An antibody Fv against the sulfur oxidation protein SoxY

The target was SoxY from Pseudomonadota, a protein that carries sulfur intermediates during bacterial sulfur oxidation. The antibody's site on it spanned several loops and the neighbouring strands.

Target sequence: MKISRPTLDEAINSFTSGASVREGRVKFEISPLVENGNAVPVSVEVESPMTATDHVKRIALFNERNPQADVVVFYLGPRSGRARVSTRIRLAASQTVVALAETSDGAFWSARAKVIVTLAACIEDISQQ

Starting Fv: VH: QVQLQESGPGLVKPSETLSLTCTVSGFSLSGRTWHWVRQAPGKGLEWLGVIDSEGKTAYNTPFTSRLTISVDTSKNQFSLKLSSVTAADTAVYYCARLSVNEPPHWGQGTLVTVSS VL: EIVLTQSPDFQSVTPKEKVTITCRASQSVSSELHWYQQKPDQSPKLLIKHASTLLSGIPSRFSGSGSGTDFTLTINSLEAEDAATYYCQQDDEVPYTFGQGTKLEIK

A model of the two together, with the target as the first chain:
């Protein structure tokens, strides 16, 4: 048997194949305080003209402390029109969440958010699963 | 430049409600959590609770029956009410942004004395 | 609730000496442990975040180490201006908690 899940930094490094990550260009909307961690709305928008030569290729979400590494990857192209994705994620505990964007030039951009999850809501959601 | 400033009465009578407001300037309340911490004279720091800009809260366990934290986004303010105060509630009260992912900011603190 | 216990409660120290302050958590906080300095009549000031990351503008004589339950703040070659009370604080879970404080005085 082996391995506990990767750390947040390990998961990001694996996704980027060791490329450096810059902060910026990513607008990450997530509530900083959550009473129900079972279905947390998130929205990620990336500054990009979304043209054939300058667009977002991927948007990914990483979590720090869920039992499973919740890597969600969205693939985009220049015809997507707008580099924006919305979804719901599960947060088992208070933790940092990272939104990561890969642009067509191979660069990586990020934004981070610390989310407080109240203990009672988190325990109840886990016990009901 | 982010600044937090506590305001409110410095003297409160026993059994009454302590009421403080934190005014935040240089930064929006959105997307962050905002905290109250107190310190009795000569004692350590005690976390009271937290609020976000949507009004969601969490309180330290001893205060759940007496503490209300609220927010007014139109004034960029958040507030604390602590009911049924006693001399044990005499303290310096701080408002703060405690996330270490950004530079943390603390207000200057305001002393509230509970005395008849 | 996560209890943070600091040691020592108080220490009187000669300038230029090394000072070590410990913080023990009642359960693992991983690296979500931060160190504050507070001088009389002032707000707490964050020195070190995430156990070991020194904030910008804090002198390099300050350092932090540890993870899990056992953490240490070290001041190499104490300066007179370092006389203060030092607190550890965890934000691993709500409620956030502080250690009881360690007061350093200059001999």

Binder residues are marked VH or VL and numbered sequentially along each chain; unmarked residues belong to SoxY. All structures and binding outcomes were computational estimates, and none was measured.

In the starting model, VH T33, VH V50, VH D52, VL V94 and VL Y96 covered a nonpolar patch formed by P32, L33 and I116, while VH K56 hydrogen-bonded to the L33 backbone. VL E32 formed a salt bridge with K114, and VL D92 formed one with R65. Each mutant was made from the running best, initially this design, and compared with it.

1. VL D92->E left predicted binding essentially unchanged. The longer CDR-L3 side chain kept the salt bridge to R65 and packed against it, and a backbone hydrogen bond to R65 appeared. Its charge also approached the acidic E64, which may have offset those gains. The mutation was not kept.

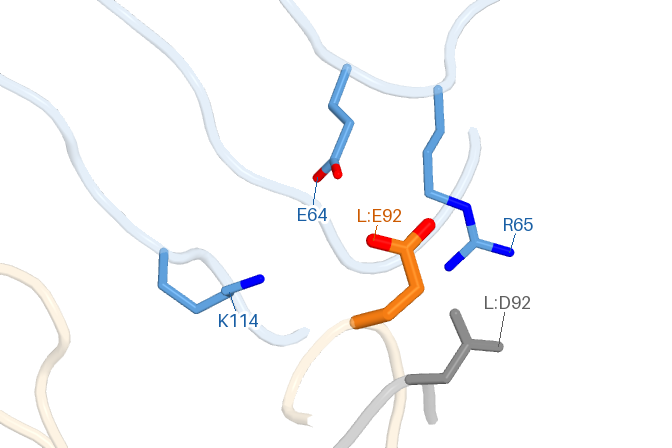
VL D92->E is shown near E64, R65 and K114, with the old side chain gray, the new one orange and target residues blue. Each close-up shows one of several predicted models, with close polar atoms joined by dashes; the text counts only contacts that most of the models share.

2. With VH G31->F and VH K56->W, predicted binding was far weaker, and the pair was dropped. The CDR-H1 glycine had only grazed P32, whereas the CDR-H2 lysine had lain against L33 and E35 and bonded to the L33 backbone. The mutant could not be placed reliably on SoxY, so its contacts were unknown.

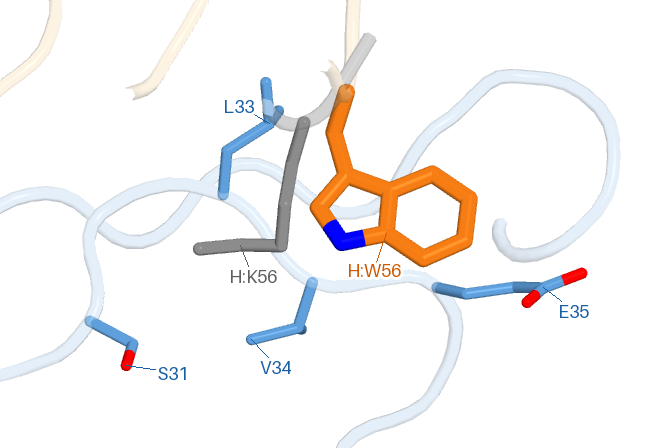
VH K56->W is shown with target residues S31, L33, V34 and E35.

3. VH T33->A was predicted to be tolerated, without a gain. In CDR-H1, threonine had touched both P32 and I116, while alanine reached only P32. This position's contact with I116 therefore seemed dispensable. The starting design remained the running best.

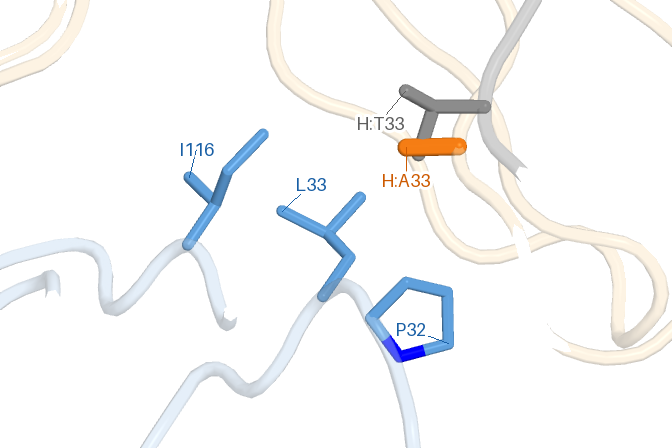
VH T33->A is shown with target residues P32, L33 and I116.

4. Combining VH K56->M with VL D92->W made little difference to predicted binding. Methionine preserved the packing against L33 and E35 but lost the hydrogen bond. Tryptophan exchanged the R65 salt bridge for packing and a backbone hydrogen bond with the same arginine. Both original polar contacts appeared replaceable, although opposing effects could have cancelled. Neither mutation was retained.

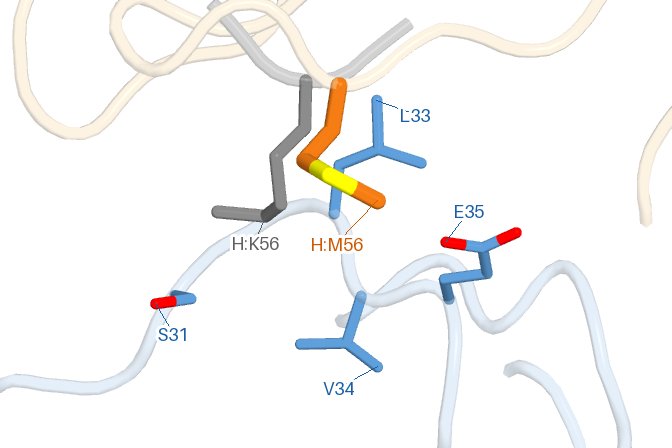
VH K56->M is shown with target residues S31, L33, V34 and E35.

5. VH T33->S together with VH K56->Y was predicted to be severely damaging and was discarded. No dependable model showed what became of the contacts with P32, I116, L33 and E35. Since VH position 33 had accepted alanine, suspicion fell on the tyrosine, whose rigid ring might not fit where a flexible chain had lain.

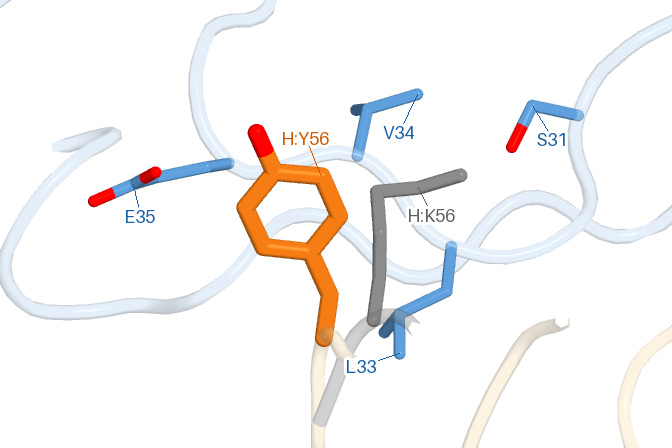
VH K56->Y is shown with target residues S31, L33, V34 and E35.

6. VH Y59->L and VH N101->D improved predicted binding, and this mutant became the running best. Neither tyrosine nor leucine at the CDR-H2 position made a persistent contact with SoxY. In CDR-H3, asparagine had brushed K114, and aspartate had no stable partner. Extra negative charge may have suited this basic region, but the contacts did not explain the gain.

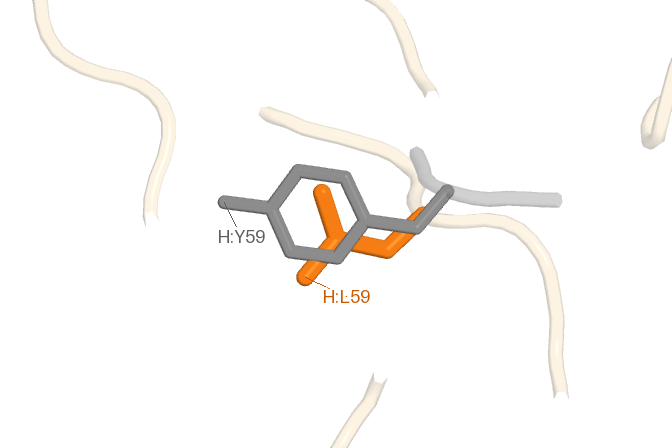
VH Y59->L is shown, with no target residue near enough to be drawn.

7. On the new background, VL D92->E left predicted binding about the same. Either acid formed the salt bridge with R65, suggesting that the arginine could accommodate both lengths. VL E32 also came to rest against R65, without evident benefit. The mutation was set aside.

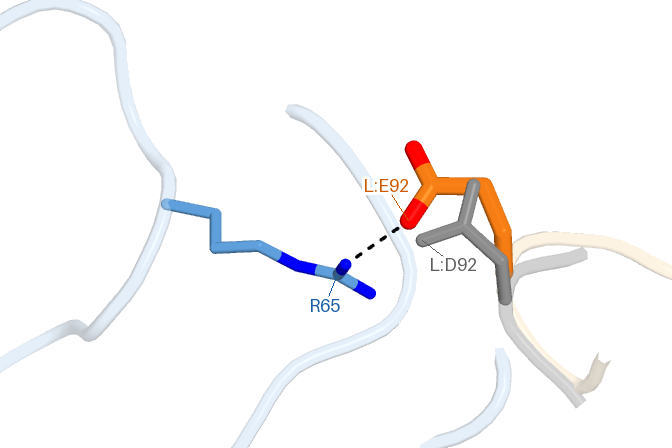
VL D92->E is shown with target residue R65.

8. With VH S99->W, predicted binding was stronger. The small CDR-H3 serine had made no lasting contact, but tryptophan lay across R112, A113 and K114 on a target strand. Arginine and lysine have long hydrocarbon stems beneath their charged tips, and these, with the alanine, probably gave the indole ring a broad surface to cover. The mutation was carried forward.

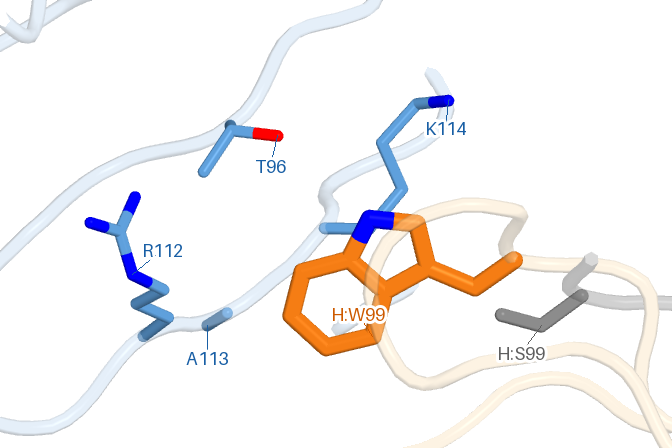
VH S99->W is shown with target residues T96, R112, A113 and K114.

9. The pair VH R32->I and VL E93->V reduced predicted binding and was not adopted. Before and after, the CDR-H1 residue skimmed P32 and the CDR-L3 residue packed against L119, so the contacts offered no explanation. Each mutation replaced a charged group with a branched nonpolar one, possibly affecting solvation or loop shape.

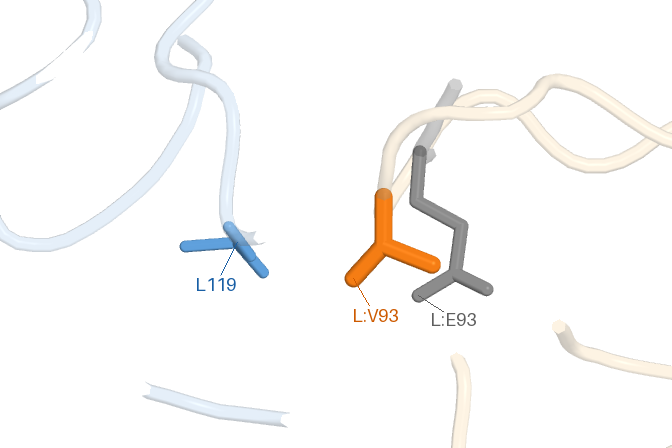
VL E93->V is shown with target residue L119.

10. VH V50->L was predicted to be damaging. In the running best, this CDR-H2 valine lightly touched L33 and I116. Leucine packed against L33, but VH D52 lost its own contact there, while VH W99 gained packing and a hydrogen bond with T96. The larger side chain may have shifted the fit around L33 at a cost the new contacts could not repay. Valine stayed.

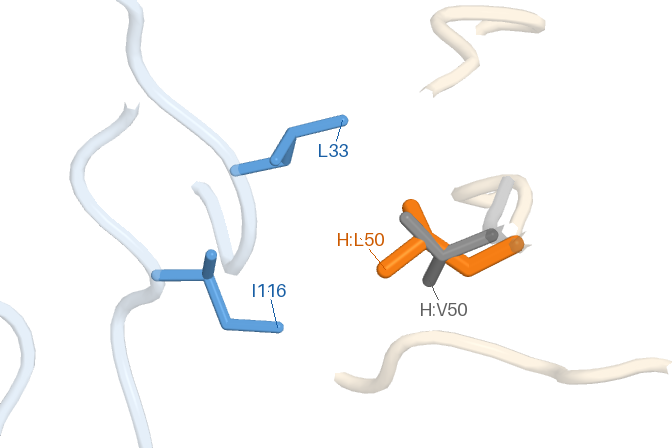
VH V50->L is shown with target residues L33 and I116.

11. Together, VH A58->Y and VL D92->E were predicted to be advantageous, and both entered the running best. The CDR-H2 alanine had scarcely reached L33 and T118, whereas tyrosine packed against T118. Glutamate maintained the R65 salt bridge. Its earlier neutrality made the tyrosine the likelier source of the gain, although VH A58->Y was never tested alone.

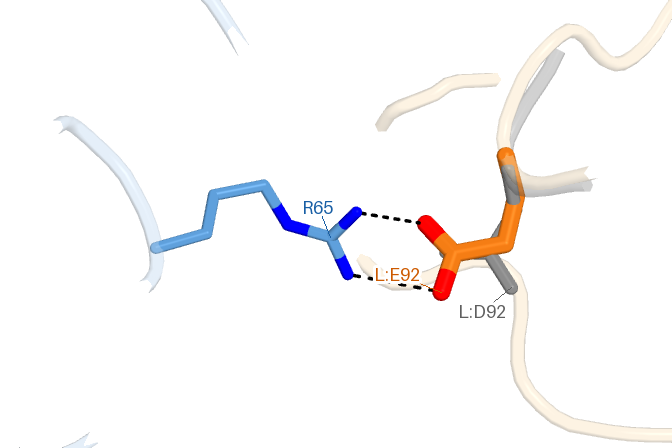
VL D92->E is shown with target residue R65.

12. For the mutant carrying VH G31->F and VH W99->L, predicted binding was weaker. Phenylalanine reached E29 and I30, where glycine had only grazed P32. Leucine kept the K114 contact but gave up R112 and A113. Elsewhere, VH K56 lost a hydrogen bond to S31, VL D91 gained a backbone hydrogen bond to K114, and VL V94 gained packing against I116. Reduced coverage of the strand plausibly outweighed the additions, though the two mutations were not separated. Both were dropped.

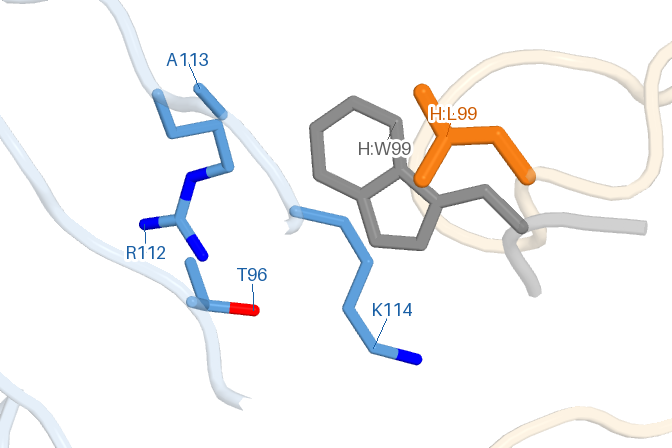
VH W99->L is shown with target residues T96, R112, A113 and K114.

13. VH R32->Y with VH K56->Y sharply reduced predicted binding, and the running best stood. The arginine had made only marginal contact with P32, while the lysine had packed against L33 and hydrogen-bonded to S31 and the L33 backbone. As with the other mutants bearing an aromatic ring at VH position 56, no trustworthy binding arrangement emerged. This pattern implicated the ring, although a second mutation was always present.

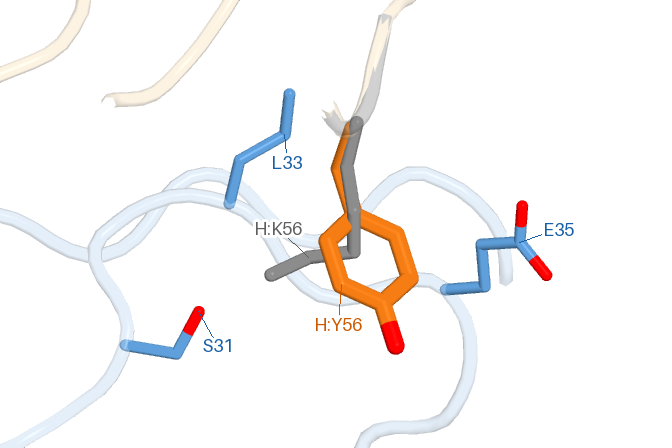
VH K56->Y is shown with target residues S31, L33 and E35, with the mutant superimposed on the earlier design's pose.

14. After VH W99->S and VL S30->E, predicted binding was much weaker. Serine merely brushed K114, where tryptophan had covered R112, A113 and K114, and VL D91 lost its salt bridge to K114. In CDR-L1, glutamate was as peripheral to R65 as serine had been. Removal of the indole was thus the more probable cause. Neither mutation was kept.

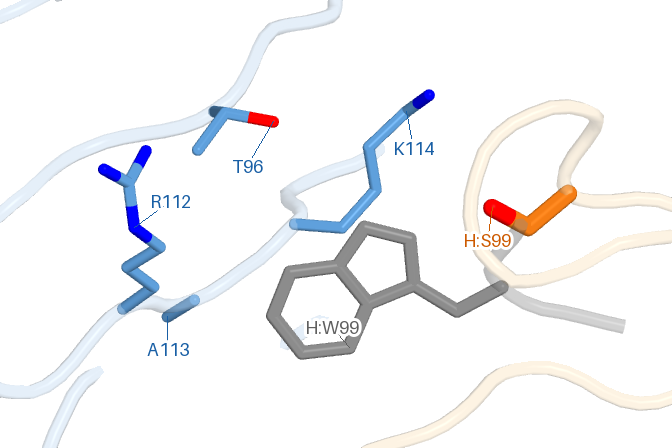
VH W99->S is shown with target residues T96, R112, A113 and K114.

The best design overall was mutant 11, which carried VH A58->Y, VH Y59->L, VH S99->W, VH N101->D and VL D92->E. Its predicted binding was far stronger than that of the starting Fv, and its interface was modelled with confidence.

Final Fv: VH: QVQLQESGPGLVKPSETLSLTCTVSGFSLSGRTWHWVRQAPGKGLEWLGVIDSEGKTYLNTPFTSRLTISVDTSKNQFSLKLSSVTAADTAVYYCARLWVDEPPHWGQGTLVTVSS VL: EIVLTQSPDFQSVTPKEKVTITCRASQSVSSELHWYQQKPDQSPKLLIKHASTLLSGIPSRFSGSGSGTDFTLTINSLEAEDAATYYCQQDEEVPYTFGQGTKLEIK

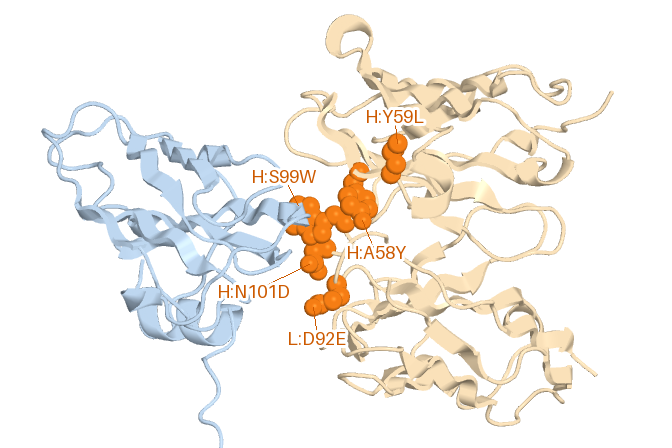
The whole final complex is shown with SoxY pale blue, the Fv pale orange and the side chains that differ from the start as orange spheres.

Against this site, the predictions favored aromatic side chains where there was target surface to cover: tryptophan at VH 99 across R112, A113 and K114, and probably tyrosine at VH 58 against T118. Acids at VL 91 and VL 92 paired with K114 and R65, and aspartate and glutamate served about equally at VL 92. VH L59 and VH D101 were favored as a pair, for reasons that remained unclear.

Around P32 and L33, the predictions favored compact or flexible side chains: threonine or alanine at VH 33, valine at VH 50, and lysine, or perhaps methionine, at VH 56. They argued against leucine at VH 50 and, on the evidence of double mutants, against aromatic rings at VH 56, smaller residues at VH 99, and the joint replacement of VH R32 and VL E93 with nonpolar side chains.